# Side-chain replacements in a minibinder against a Comamonas DUF4279 protein

The site on this DUF4279 domain-containing protein from Comamonas posed a problem of mixed chemistry. Aromatic and aliphatic side chains lay among acidic and basic ones, mostly on β-strands, so a binder had to cover nonpolar surface while leaving nearby polar groups with partners.

Target sequence: MLISVQIFMQGDSLHPQEITEQIGISPTYAYAMGEKWMTGQGAIRSRPTGLWRWGISDEYDDAALISIVKRFCQPLSLCACSISEISGVERTWIDIFICKEMAEGDSSEVAFNLDSVSLKALCALNLPLEFTTSVIRAKS

Starting binder, 68 residues: MAELPPPVSDDLDPELYEMVLEAIDEFEAAGGIPDSVQVMRSGDTVYVVVRQFKPEPRRKVFRFERER

Every structure, gain, loss and neutral effect described here was computed, not measured. Each candidate was made from the best design so far and compared with it. Replacements always refer to the binder.

## L4→Q

L4→Q greatly weakened predicted affinity. In the binder's N-terminal loop, L4 had rested against target K36, W37, M38 and I44. Glutamine reached only K36 and W37, and the backbone hydrogen bond from binder P7 to target Y29 disappeared. Although binder Q38 gained a bond to target S57, the amide seemed a poor substitute for leucine on this largely nonpolar patch.

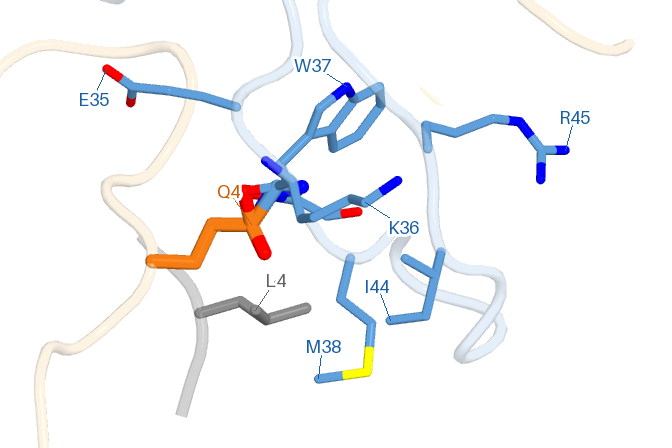
L4→Q near target K36, W37, M38 and I44, with the old side chain gray, the new one orange and target residues blue. In every panel, a dashed line is a polar contact in that particular model; a bond that most other predictions lack is treated as absent in the text.

## D25→T/Q38→E/T45→R

The D25→T/Q38→E/T45→R variant was a worse predicted binder than the starting design. On the first strand, binder Q38 had hydrogen-bonded to target S4 and Q6. Glutamate, which cannot donate a hydrogen bond when charged, kept only Q6. Binder T25 still touched target Q41, and binder R45 formed a new salt bridge with target E101. That gain did not rescue the combination, although no single replacement could be blamed.

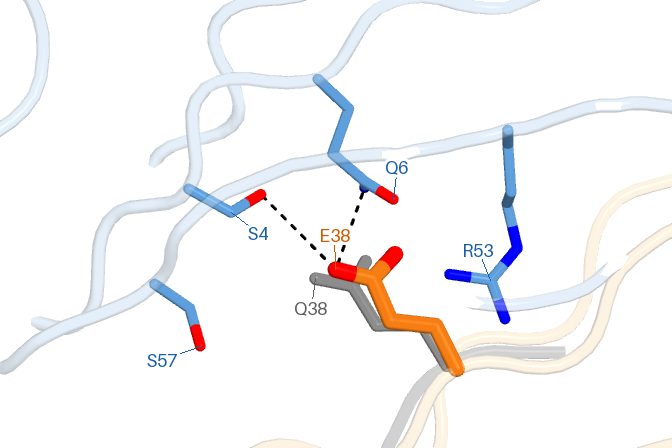
Q38→E near target S4, Q6, R53 and S57.

## P5→N

P5→N probably impaired binding, according to the model. Binder P5 had lain against target K36, whereas asparagine only grazed target Y29. Proline restricts the backbone, so the replacement may have loosened the N-terminal loop as well as removing a contact.

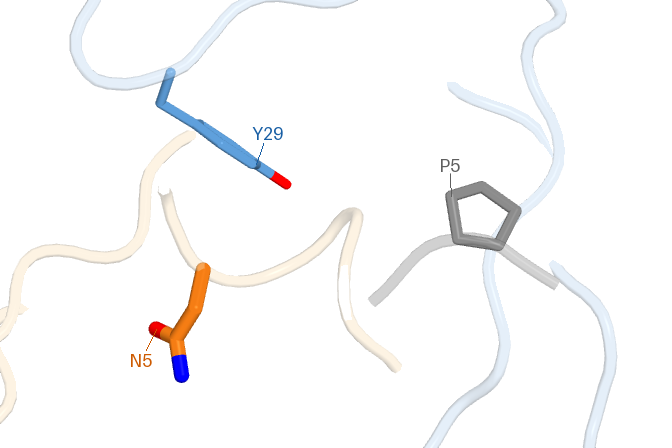
P5→N near target Y29, with the old binder laid onto the new pose.

## V8→W/I33→Y/S36→Y

Predicted affinity fell sharply with V8→W/I33→Y/S36→Y. Binder W8 found no stable partner, and Y33 met target P48 as isoleucine had. On the first strand, Y36 lay against target R53 without the hydrogen bond that serine had made. Binder L4 also lost target W37, M38 and I44, suggesting that the added bulk had disturbed the N-terminal loop.

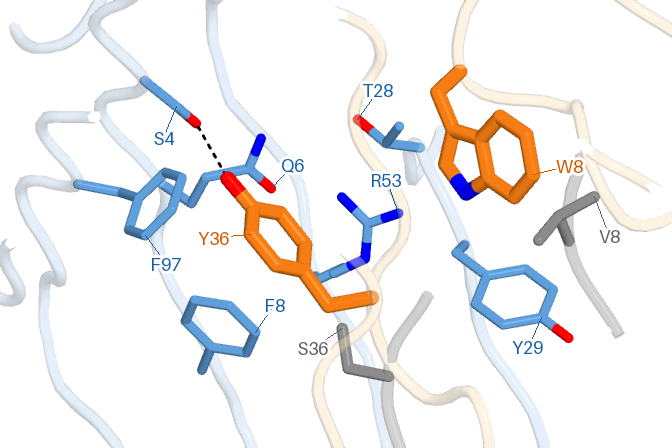
S36→Y and V8→W, with target residues including Y29 and R53.

## L4→I/P5→E/S36→R

The L4→I/P5→E/S36→R variant was predicted to be a far worse binder than the starting design. It could not be placed reliably on the target, so its contacts were unknown. Arginine at binder position 36 might have repelled target R53, but the simultaneous changes to the N-terminal loop offered another explanation.

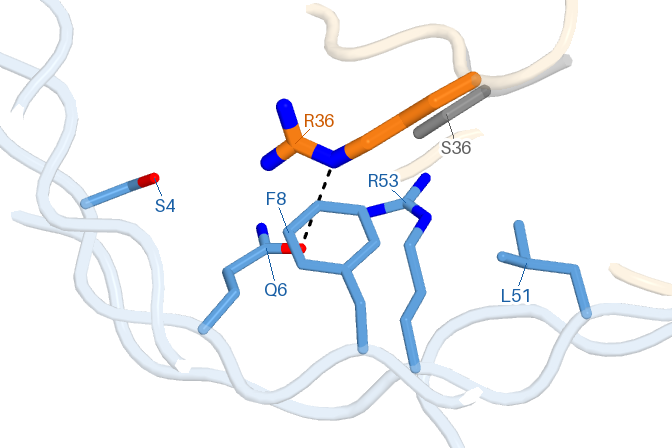
S36→R near target S4, Q6, F8, L51 and R53.

## L21→Y

L21→Y probably improved binding in the model. On the binder's helix, leucine had touched target G40, and tyrosine extended that contact to T39. A flat ring plausibly suited the exposed backbone around a glycine. The gain came despite binder I33 leaving target P48 and binder K54 losing its salt bridge to target D12. This candidate became the best design so far.

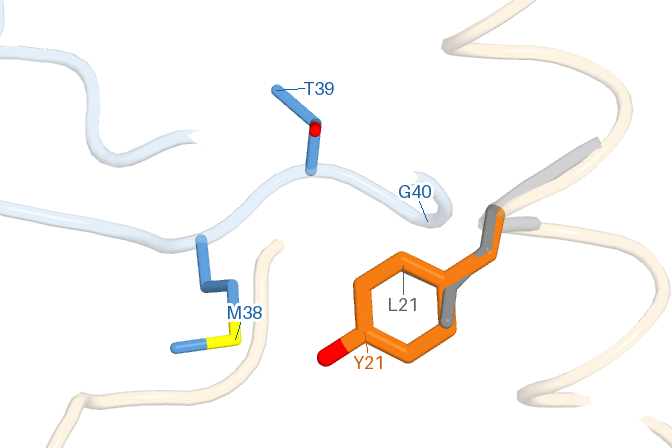
L21→Y near target M38, T39 and G40.

## P6→E/S9→A/E28→K

P6→E/S9→A/E28→K severely weakened predicted affinity. No dependable pose emerged. Previously, the backbone of binder P6 had bonded to target Y29, binder S9 had skimmed target T28 and Y29, and helical E28 had formed a salt bridge with target R45. Reversing that charge and removing a proline were both plausible causes.

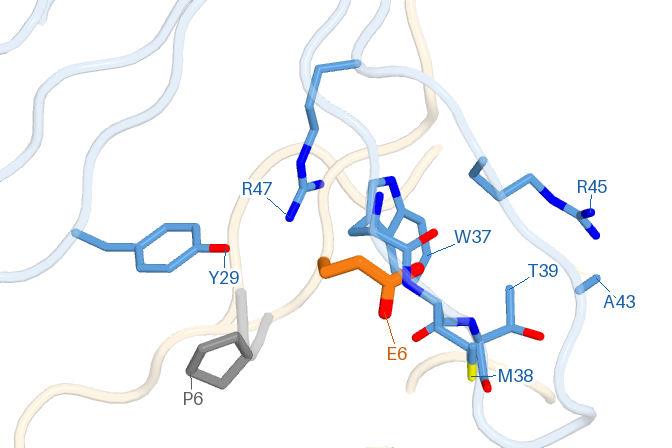
P6→E near target Y29, W37 and R47, with the variant laid onto the earlier design's pose.

## D25→N/E28→R/S42→E

The D25→N/E28→R/S42→E variant was a much worse predicted binder than the best design so far. Its position on the target was uncertain. Binder D25 had bonded to the backbone of target G40, binder E28 had paired with target R45, and binder S42 had bonded to target E59. In the earlier pose, the last two replacements would each have brought like charges together, which may explain the loss.

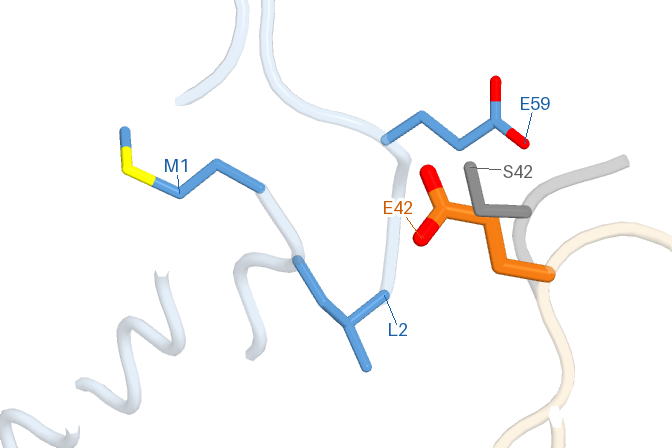
S42→E near target M1, L2 and E59.

## P6→M/Q38→H/R59→Q

P6→M/Q38→H/R59→Q was predicted to impair binding substantially. Binder M6 lacked the backbone bond to target Y29, and H38 only brushed target S4, Q6 and R53, where glutamine had bonded to S4 and Q6. On the third strand, Q59 kept a bond to target S134 but lost arginine's contacts with target F97 and the T133 backbone. The penalty may have accumulated across these regions.

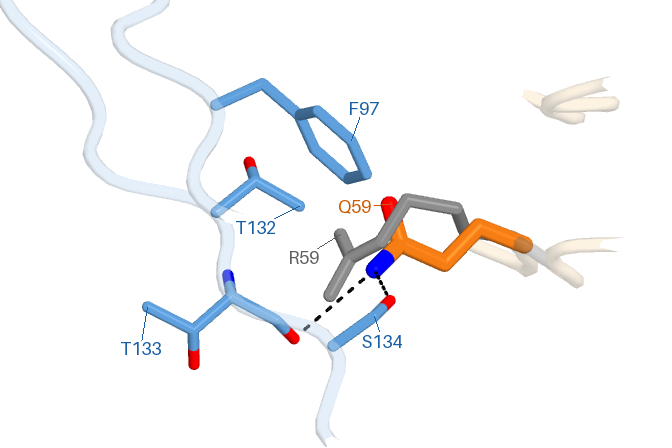
R59→Q near target F97, T132, T133 and S134.

## Y21→H/D25→H/Y47→M

Y21→H/D25→H/Y47→M lowered predicted affinity by a wide margin. The pose shifted: binder H21 moved from target T39 and G40 to Q41, H25 made no lasting contact, and P34 lost target W37 and R47. On the second strand, M47 kept target L2 and I136 and added F97 and C99, but lacked tyrosine's hydrogen bond to target E101. The extra nonpolar contact apparently did not compensate.

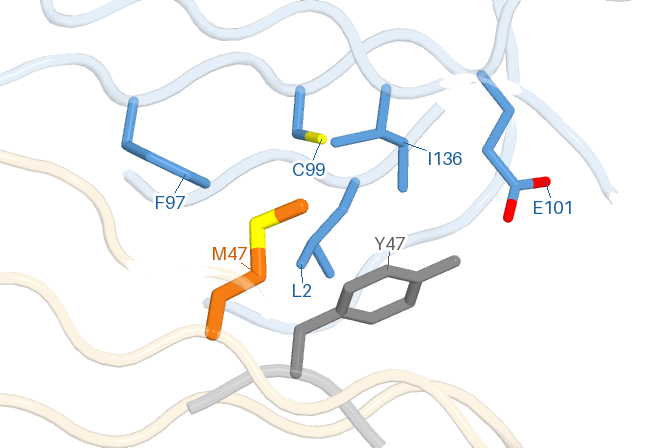
Y47→M near target L2, F97, C99, E101 and I136.

## E67→K

The E67→K variant was about as good a predicted binder as the best design so far. Neither side chain at this C-terminal position engaged the target consistently, which likely explained the tolerance of a reversed charge. Contact with target C99 passed from binder V61 to Y47. The replacement was not retained.

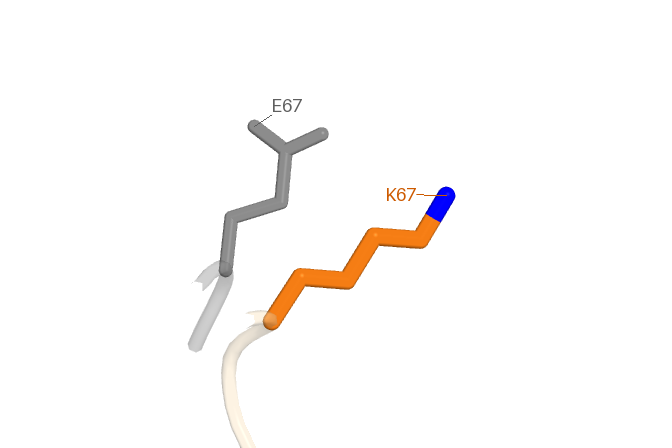
E67→K, with no target residue close enough to be drawn.

## V8→T/S9→E/R51→Q

The model indicated that V8→T/S9→E/R51→Q probably improved binding. Binder T8 and E9 made only glancing contacts, now including target R53. On the second strand, Q51 stayed against target F8 but gave up arginine's salt bridge to target D95. Binder R59 took over that bridge, releasing target T133 and S134, while binder D25 gained a bond to the backbone of target Q41.

Less positive charge near target R53 may have helped, but the individual effects were not separated. All three replacements were carried forward.

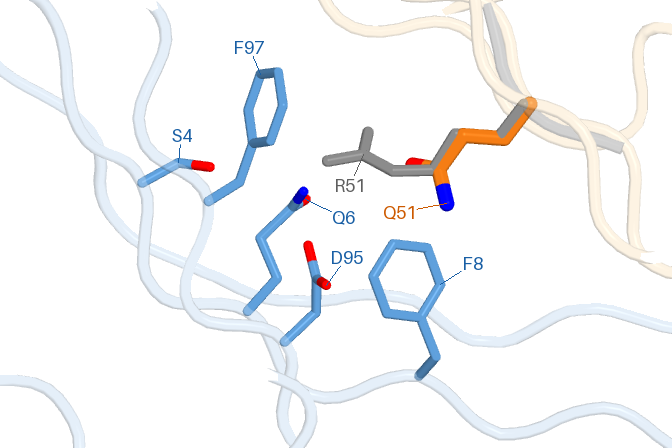
R51→Q near target F8, D95 and F97.

## L4→H/Y21→K/D25→S

L4→H/Y21→K/D25→S weakened predicted affinity. Binder H4 preserved leucine's contacts, but K21 scarcely reached target G40 and lost T39. Binder S25 still bonded to target Q41, though without aspartate's bonds to the G40 and Q41 backbone. The contacts pointed toward the helix as the source of the loss, without excluding a cost from histidine.

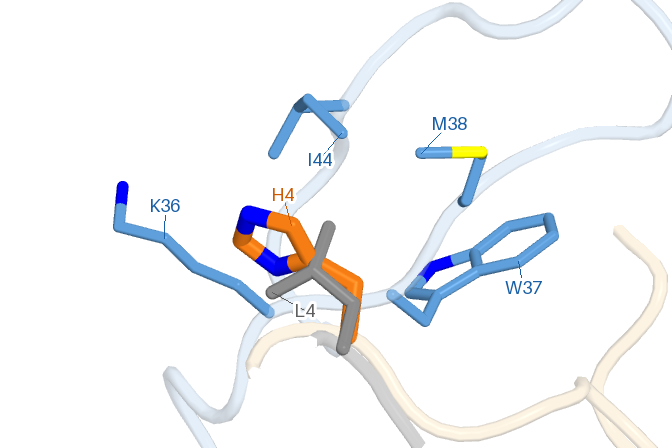
L4→H near target K36, W37, M38 and I44.

## R41→E

The R41→E variant roughly matched the best design so far in predicted binding. On the first strand, arginine had been only marginally close to target L2 and E59, and glutamate remained marginally close to L2. The N-terminal loop exchanged some contacts, with binder L4 gaining a backbone bond to target M38 and binder P6 losing one to target Y29. These changes seemed to balance, and R41 was kept.

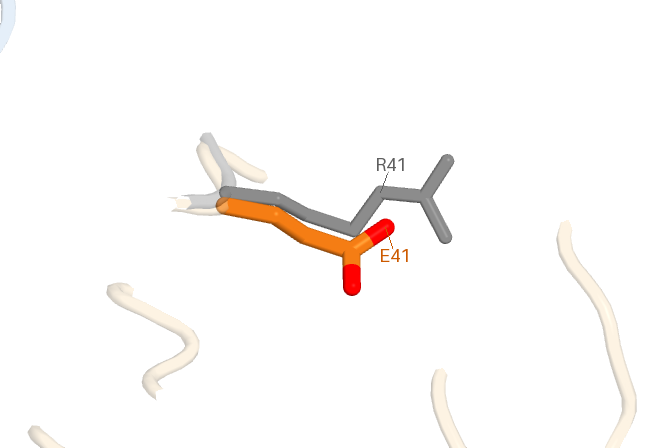
R41→E, with no target residue close enough to be drawn.

## A2→S/D35→Q/F53→I

A2→S/D35→Q/F53→I probably strengthened binding, by the computed estimate. Binder position 2 remained free of the target. At the start of the first strand, Q35 kept the backbone bond to target Y31 and added contact with target P48. In a loop, I53 retained target W93 but traded F8 and L51 for Q10. Neighboring binder K54 switched its salt bridge from target E90 to D12, and binder Q38 regained a bond to target S4.

The smaller side chain at 53 may have let the loop settle differently, although its contribution was not isolated. All three replacements were carried forward.

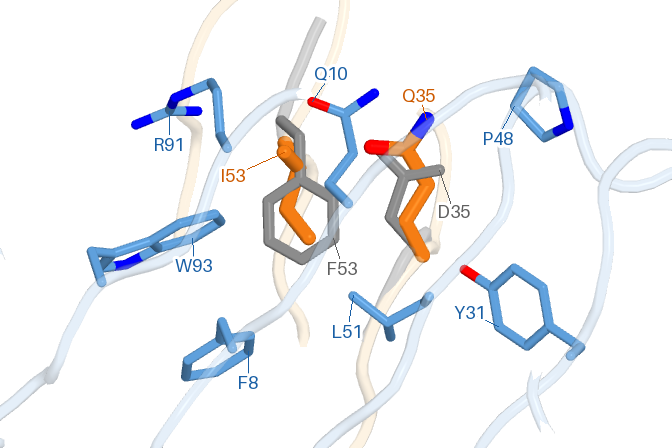
F53→I and D35→Q, with target residues including Q10, Y31, P48 and W93.

## T8→W/D25→S/Q51→Y

Predicted affinity declined with T8→W/D25→S/Q51→Y. Binder W8 reached target W37 and R47, and Y51 added a hydrogen bond to target Q6 while staying against F8. However, binder S25 lost the bonds to target G40 and Q41, binder P34 lost its backbone bond to target R47, and binder M40 left target I3. These losses may have outweighed the new aromatic contacts.

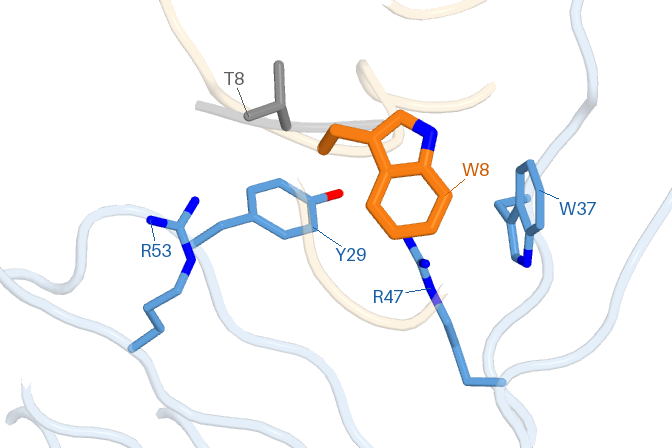
T8→W near target Y29, W37, R47 and R53.

## The resulting design

The best design overall carried A2→S/V8→T/S9→E/L21→Y/D35→Q/R51→Q/F53→I. It was predicted to bind far better than the start, with a confidently modelled interface.

Final sequence: MSELPPPTEDDLDPELYEMVYEAIDEFEAAGGIPQSVQVMRSGDTVYVVVQQIKPEPRRKVFRFERER

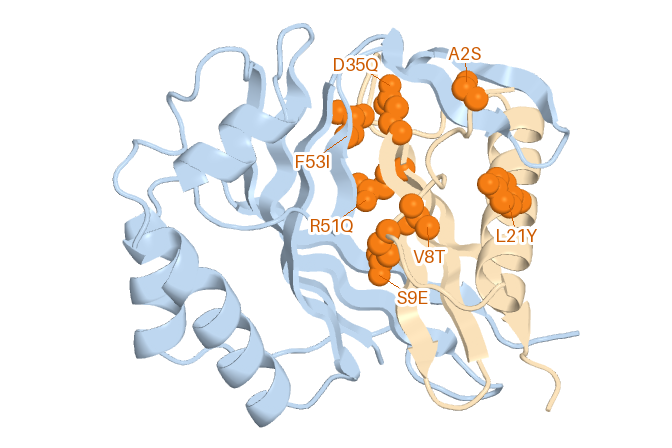
The whole final complex, with the target pale blue, the binder pale orange and side chains that differ from the start as orange spheres.

## What the predictions favored at this site

In the binder's N-terminal loop, the predictions favored leucine at 4, against target W37, M38 and I44, followed by proline at 5. On the helix, they favored tyrosine at 21 over target T39 and G40. These preferences rested on single replacements. Combined replacements also suggested keeping binder D25 for hydrogen bonds to target G40 and Q41, and an acid at 28 opposite target R45.

Along the binder's strands, the favored design used uncharged polar residues: S36 for target R53, Q38 for S4 and Q6, and S42 for E59. Binder M40, Y47, V49 and V61, of which only Y47 was varied, covered the nonpolar surface around target L2, F97, C99 and I136. Binder Q35, Q51 and I53 met target P48, F8 and W93, respectively, while basic K54, R59 and R63 paired with target D12, D95 and E101.

The predictions disfavored losing the N-terminal prolines, placing like charges face to face, and trading established hydrogen bonds for bulk, though most of this evidence came from combinations. Reversing the charge at peripheral binder positions 41 and 67 made little predicted difference.